Designing a minibinder against a lamin tail domain

A protein surface made of short strands and glycine-rich loops poses an awkward chemical problem: glycine has no side chain to grip, and the polar groups around it are already content in water. Such was this site on a lamin tail domain-containing protein from Actinomycetes. All structures and binding effects described here were computed, and none was measured in the laboratory.

Target sequence: MPAHAAARRLTTLLTAAVTASGLLGAVALPADAAIRITKVRYDAKGTDTTSNVNGEYVKISNTGNNGKRLSGWKLKDDTGHTFTFPSFKLGSGRTVTVRTGEGSDTGRTLYWGQGWHVWNNTGDVAKLKKPSGTTADTCTWGDGSGVTAC

Starting binder, 92 residues: DLLAYYPVNESTFDGAYALLRRGEPEAPRYALFLLDNAEDPELRRKAAEKIRALLEERAKTADAATRADYERYMKLVDRREERYRKYAEEQQ

Predicted starting complex, target first:
């Protein structure tokens, strides 16, 4: 078993290096991982109507040291609701709010333009994806107070 | 179930669009699903043209409440096209 024996010696390195430090989570986050979902209000105040759709929102923050262009990034659920970021740069230390309904975009607030509420009050997941399709962050909640920190 | 037509591409578009054409109570949601989940910009542009034309035609013969809802969704479609156009221009 030459290859097996060599693997056994590599397994010795495995036992020495991997078990001690292999699960350190010393995975350097990609630069894009600095862009995080920080808060979701999934339950607008009051009974759901077409008038309070913007009571739902997601806050996305740049925790890194550099501004990041989010153009083409996506905020999604698992049921086919997708927000695509327009031309937008999120400065270092800044937060942008994505509101579910209609409105005029500003440097601090973007509007998805959905015709109804998106985020399920009894449980859901918000996924932030890069243009490549890679998931940069997620936020999951169950039945709760209508808002969650992520 | 709209998820049966995800992702929206050449092979799934016709099925999802057929749901929109049927005029089910959730039909306007299908319009946004098609646009927001289209795999490529050319499909999205062609879809927007078809969808807007359909909603506009339907609004002509709808009762007042239904017409108002179709008009609201046509506005949502137009805003998406404007946003996507600006994004494409900045990538040039």
């Amino acid at each position: 078993m030459p290859a097996h024996a060599a693997a056994r010696r590599l397994t010795t390195l495995l036992t020495a290096a991997v078990t001690a430090s292999g699960l350190l989570g010393a995975v350097a986050l990609p630069a894009d991982a600095a862009i995080r979902i920080t808060k979701v209000r999934y339950d607008a105040k009051g009974t759901d109507t077409t008038s309070n759709v913007n009571g739902e929102y997601v806050k996305i923050s740049n925790t890194g040291n550099n501004g990041k262009r989010l153009s083409g990034w996506k905020l999604k659920d698992d049921t086919g609701h997708t927000f695509t970021f327009p031309s937008f740069k999120l400065g270092s230390g800044r937060t942008v709010t994505v509101r579910t309904g209609e409105g005029s975009d500003t440097g601090r607030t973007l509007y998805w333009g959905q015709g109804w509420h998106v985020w399920n009050n009894t449980g859901d997941v918000a996924k932030l994806k890069k243009p490549s399709g890679t998931t940069a962050d997620t936020c999951t909640w169950g039945d709760g107070s209508g808002v969650t920190a992520c | 179930d709209l998820l049966a037509y995800y992702p929206v591409n050449e092979s799934t578009f016709d099925g999802a669009y057929a749901l929109l054409r049927r005029g089910e109570p959730e039909a306007p949601r299908y319009a946004l699903f098609l646009l927001d989940n289209a795999e490529d910009p050319e499909l999205r542009r062609k879809a927007a043209e078809k969808i807007r034309a359909l909603l506009e035609e339907r609004a002509k013969t709808a009762d007042a409440a239904t017409r108002a809802d179709y008009e609201r969704y046509m506005k949502l479609v137009d805003r998406r096209e404007e946003r996507y156009r600006k994004y494409a221009e900045e990538q040039q």

The binder met the target mainly through helix 4, with help from helix 2 and an N-terminal loop. Each round edited the baseline, meaning the best design up to that point. Edits always refer to binder residues.

In round 1, the binder with Arg80Asn was predicted to underperform the baseline badly. From helix 4, Arg80 had hydrogen-bonded to the backbone of target Gly113; with asparagine, no reliable bound arrangement emerged. The shorter, neutral side chain probably could not span the gap.

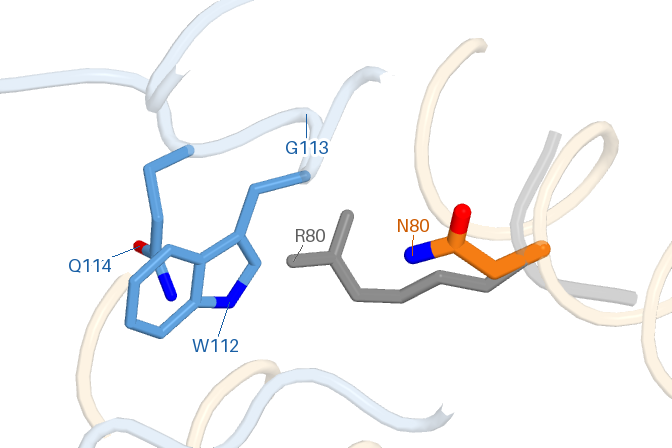
Arg80Asn overlaid on the earlier pose near target Trp112, Gly113 and Gln114, with the old side chain gray, the new one orange and target residues blue. In every panel, a dashed line is a polar contact in that particular model; a bond that most other predictions lack is treated as absent in the text.

The predicted affinity conferred by Arg72Tyr, in round 2, trailed that of the baseline. Arg72, also on helix 4, had hydrogen-bonded to the backbone of target Gly115. Tyrosine only grazed that residue and the target's Glu102 and Gln114, suggesting that a rigid ring was a poor substitute for arginine's flexible hydrogen-bond donor.

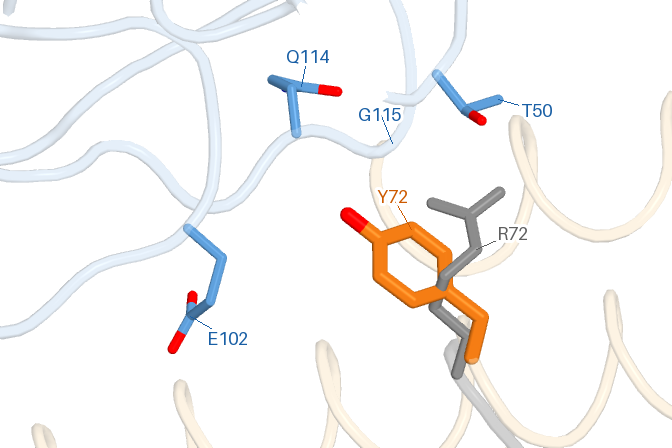
Arg72Tyr with target Thr50, Glu102, Gln114 and Gly115.

In round 3, modelled affinity following Lys75Arg + Leu76Met turned out higher. On helix 4, Lys75 had lacked a steady partner, whereas arginine formed a salt bridge with target Glu102. Methionine kept leucine's packing against the target's Glu102 and Gly113 and extended it to Gln114 and Gly115, perhaps because an unbranched chain follows a loop more easily.

Elsewhere, binder Phe33 gained contact with target His81 and binder Arg72 with target Thr50, while the binder's Leu3 and Tyr6 let go of the target's Thr79 and Lys76. Neither edit could be credited alone, and both entered the baseline.

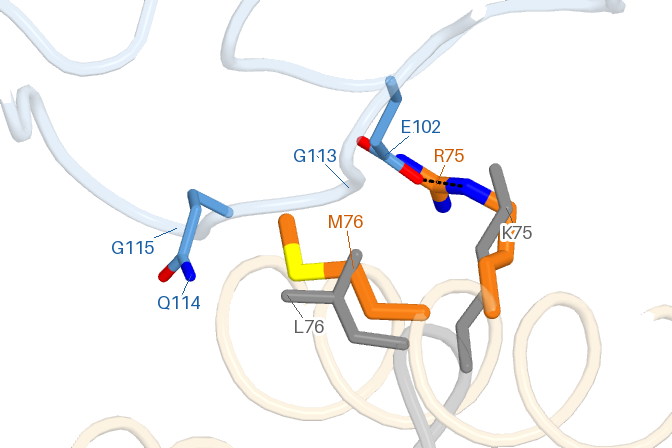
Lys75Arg + Leu76Met with target Glu102, Gly113, Gln114 and Gly115.

Computed binding by round 4's Arg80Lys + Glu90Lys variant fell far behind the baseline, with no dependable docking. Glu90, at the end of helix 4, had formed a salt bridge with target Arg69 and hydrogen bonds with target Ser71 and Ser87. Lysine there would face a like charge, while lysine at 80 might not reproduce arginine's bond to target Gly113. Either could have been responsible.

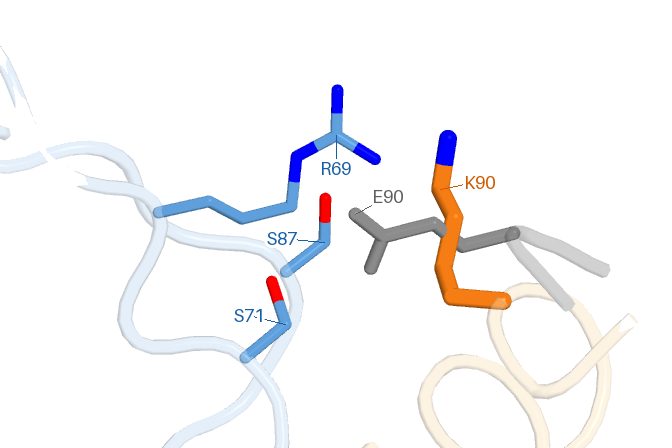
Glu90Lys with target Arg69, Ser71 and Ser87.

The binder with Arg79His, in round 5, was predicted to outbind the baseline. This helix 4 position traded a hydrogen bond to the backbone of target Gly103 for one to the backbone of target Tyr111. Binder Arg72 also gained packing against target Gly115, and binder Arg83 against target Phe83. The compact polar ring may have let the helix seat more snugly. His79 was carried forward alongside Arg75 and Met76.

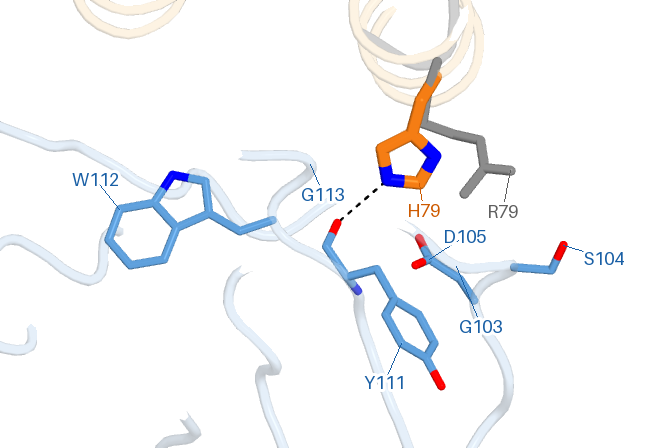
Arg79His with target Gly103, Asp105, Tyr111 and Trp112.

In round 6, the affinity conferred by Arg72Asn was predicted to lie far below the baseline's. Arginine had rested against the target's Thr50 and Gly115 while bonding to the latter's backbone. With asparagine the complex could not be modelled convincingly, probably because a small amide supplies neither the reach nor the packing surface.

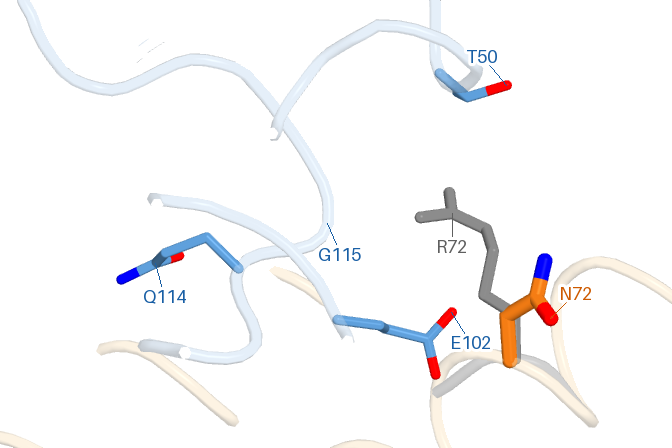
Arg72Asn overlaid on the earlier pose near target Thr50, Glu102, Gln114 and Gly115.

Predicted affinity following Lys86Tyr, in round 7, came out lower. Lys86 on helix 4 had only brushed target Ser87, and tyrosine found no lasting partner. Binder Glu90, a turn away, lost its packing against target Arg69, so the ring may have disturbed its neighbour, though the contacts explained little more.

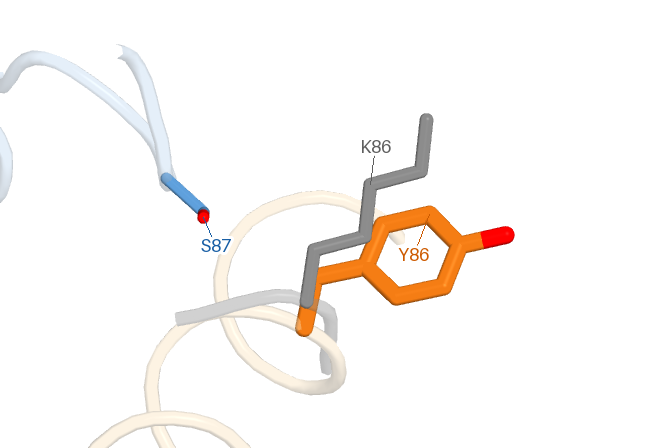
Lys86Tyr with target Ser87.

In round 8, modelled binding by the Arg83Glu variant trailed the baseline by a wide margin. On helix 4, Arg83 had packed against the target's Phe83 and Pro86, paired with its Asp105 and hydrogen-bonded to its Tyr111 backbone. Glutamate gave no credible complex, as one might expect when an acid replaces the partner of another acid.

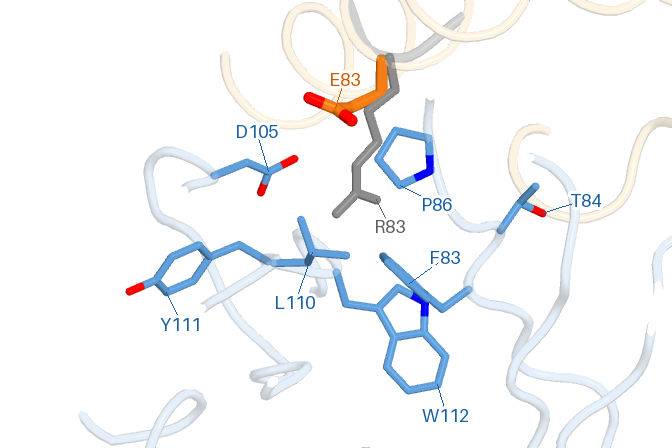
Arg83Glu overlaid on the earlier pose near target Phe83, Pro86, Asp105 and Tyr111.

The binder with Arg72Gln, in round 9, was computed to bind far more weakly than the baseline. Glutamine hydrogen-bonded to target Glu102 in place of arginine's contacts with target Thr50 and Gly115. Binder Tyr73 also slipped off target Gly115, and binder Met76 off target Gly113. Arginine apparently held this stretch of helix against the loop in a way that tyrosine and the amides could not.

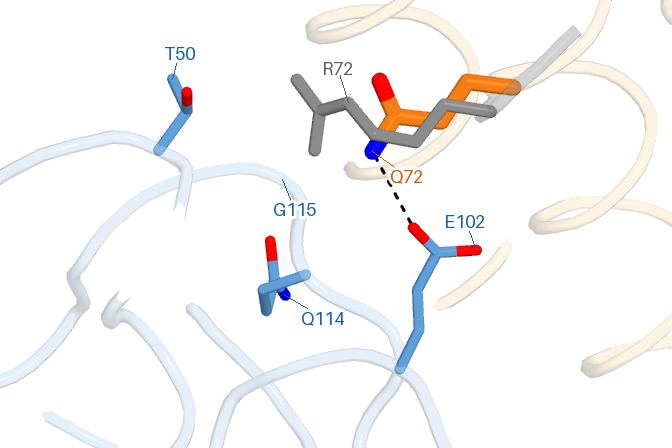
Arg72Gln with target Thr50, Glu102, Gln114 and Gly115.

The expected affinity conferred by Leu32Val + Arg80Thr, in round 10, fell well short of the baseline's, and the binder's placement became uncertain. Leu32 on helix 2 had scarcely reached target Gly113, whereas Arg80 had bonded to its backbone. Given round 1, losing the arginine was the likelier cause, although valine was never tested alone.

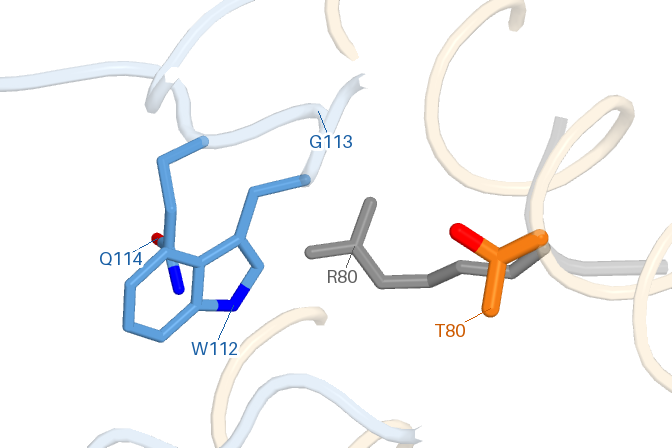
Arg80Thr overlaid on the earlier pose near target Trp112, Gly113 and Gln114.

In round 11, computed affinity following Leu3Met + Phe33Trp turned out lower. In the N-terminal loop, leucine had lightly touched target Gly80, and methionine made no steady contact. On helix 2, tryptophan kept phenylalanine's packing against the target's Gly80 and His81 and added backbone hydrogen bonds to its Thr79 and Gly80. However, binder Arg72 lost its packing against target Gly115. The larger ring may have shifted the binder, but the two edits could not be separated.

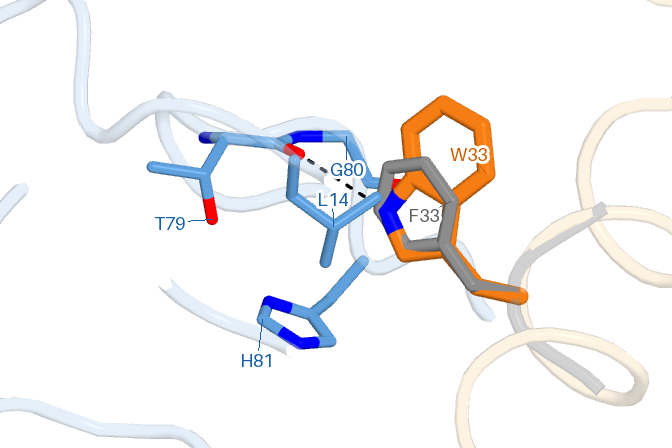
Phe33Trp, with the old binder overlaid on the new pose, near target Thr79, Gly80 and His81.

Predicted binding by round 12's His79Thr variant lagged far behind the baseline. Threonine lost the bond to the backbone of target Tyr111 and engaged nothing steadily. The packing gained in round 5, binder Arg72 on target Gly115 and binder Arg83 on target Phe83, vanished too. Unlike histidine or arginine, threonine was probably too short to reach the target's backbone.

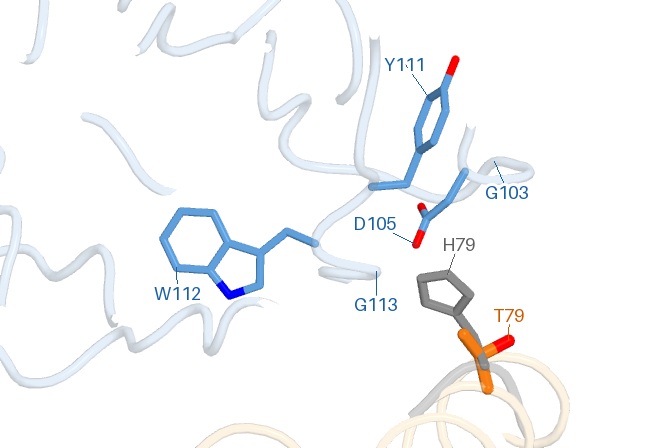
His79Thr with target Gly103, Asp105, Tyr111 and Trp112.

In round 13, the binder with Arg29Glu + Glu90Arg was predicted to underperform the baseline severely. Arg29 on helix 2 had lain against target Trp116, while glutamate only skimmed that ring and the target's Gln114 and Gly115. At 90, the salt bridge and serine hydrogen bonds gave way to a positive charge close to target Arg69. Repulsion and lost packing were both plausible contributors.

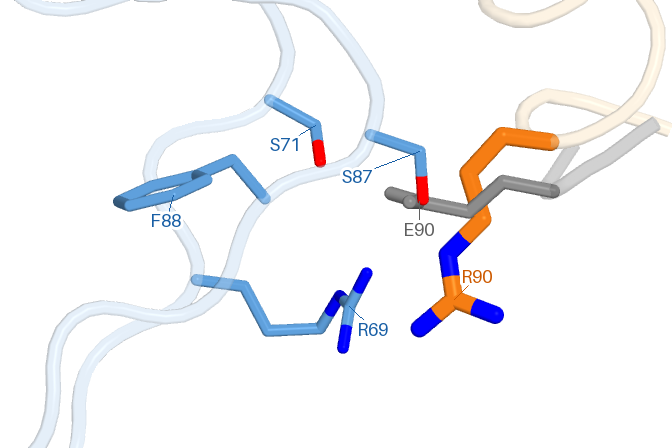
Glu90Arg with target Arg69, Ser71, Ser87 and Phe88.

The modelled affinity conferred by Tyr87Lys, in round 14, was far below that of the baseline. Tyr87 on helix 4 had covered the target's Ser71 and Gly72, and lysine yielded no trustworthy binding mode. A flat ring can lie close over such small residues, which a flexible, charged chain presumably could not imitate.

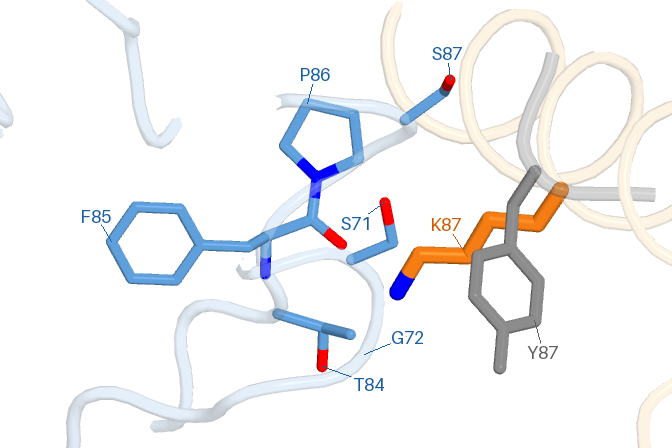
Tyr87Lys overlaid on the earlier pose near target Ser71, Gly72, Pro86 and Ser87.

In round 15, predicted affinity following Arg83Asp was much lower, and no well-defined complex formed. Like glutamate, aspartate would bring negative charge toward target Asp105, and it has even less length to replace arginine's packing or its bond to target Tyr111. Both acids suggested a need for positive charge, although no neutral residue was tried.

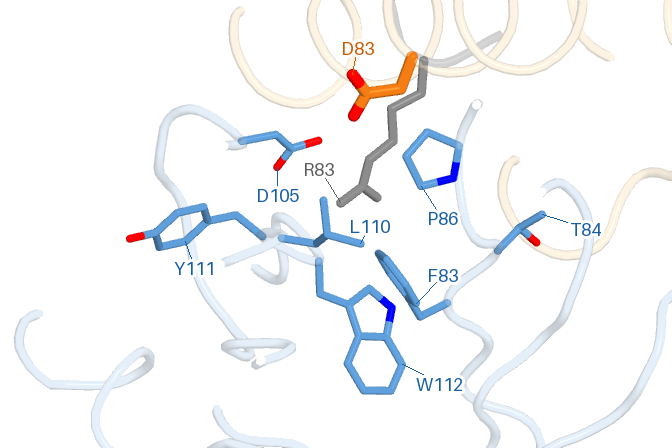
Arg83Asp overlaid on the earlier pose near target Phe83, Pro86, Asp105 and Tyr111.

Computed binding by the Asp36Tyr + His79Leu variant, in round 16, trailed the baseline heavily, without a convincing docked structure. Asp36 on helix 2 had sat just within reach of the target's Thr82, Trp112 and Gln114, where tyrosine might crowd the interface. Leucine's side chain cannot make histidine's hydrogen bond to target Tyr111. The blame could not be divided.

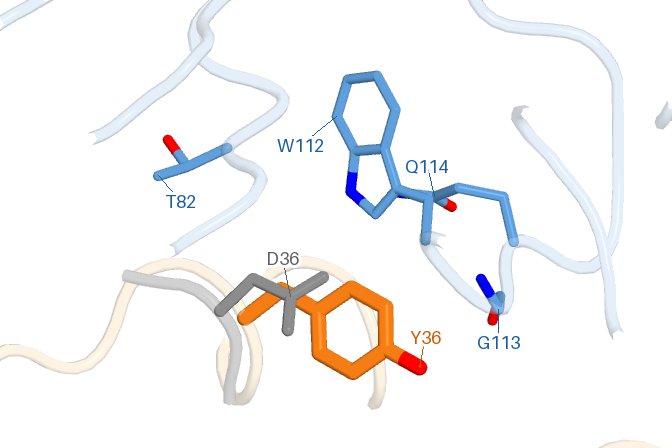
Asp36Tyr overlaid on the earlier pose near target Thr82, Trp112, Gly113 and Gln114.

The best design overall was therefore that of round 5, carrying Lys75Arg + Leu76Met + Arg79His. It was predicted to bind far better than the starting design, through a confidently modelled interface.

Final binder: DLLAYYPVNESTFDGAYALLRRGEPEAPRYALFLLDNAEDPELRRKAAEKIRALLEERAKTADAATRADYERYMRMVDHREERYRKYAEEQQ

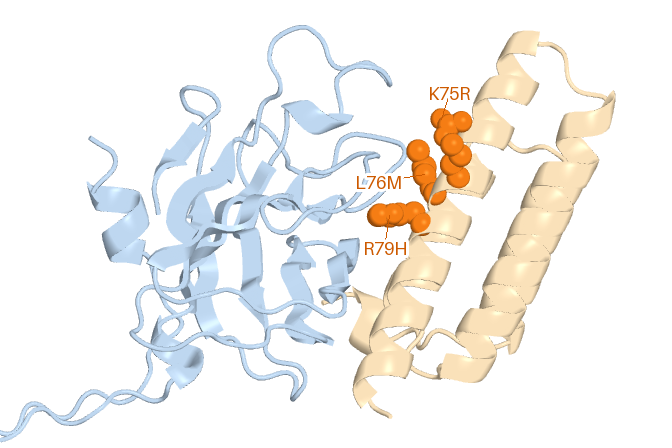
The whole final complex, with the target pale blue, the binder pale orange and the side chains changed from the start as orange spheres.

For this target, the predictions favor a helix whose side chains reach exposed backbone: arginine at binder positions 72, 80 and 83, bonding to the target's Gly115, Gly113 and Tyr111, and histidine at 79, also bonding to Tyr111. They favor complementary charges, with binder Arg83 facing target Asp105, binder Glu90 facing target Arg69, and binder Arg75 facing target Glu102, though Arg75 was tested only together with the flexible, hydrophobic Met76. They also favor an aromatic ring at binder position 87, over target Ser71 and Gly72. On helix 2, Arg29 and Phe33 supplied packing and the untested Asn37 bonded to target Gly80 and Thr82.

The predictions argue against shortening the backbone-binding side chains, placing an acid at 83 or adding a ring at 72 or 86, and, from paired edits only, against a positive charge at 90. New hydrogen bonds did not guarantee better predicted binding when helix 4 lost its packing against the target's glycine-rich loop.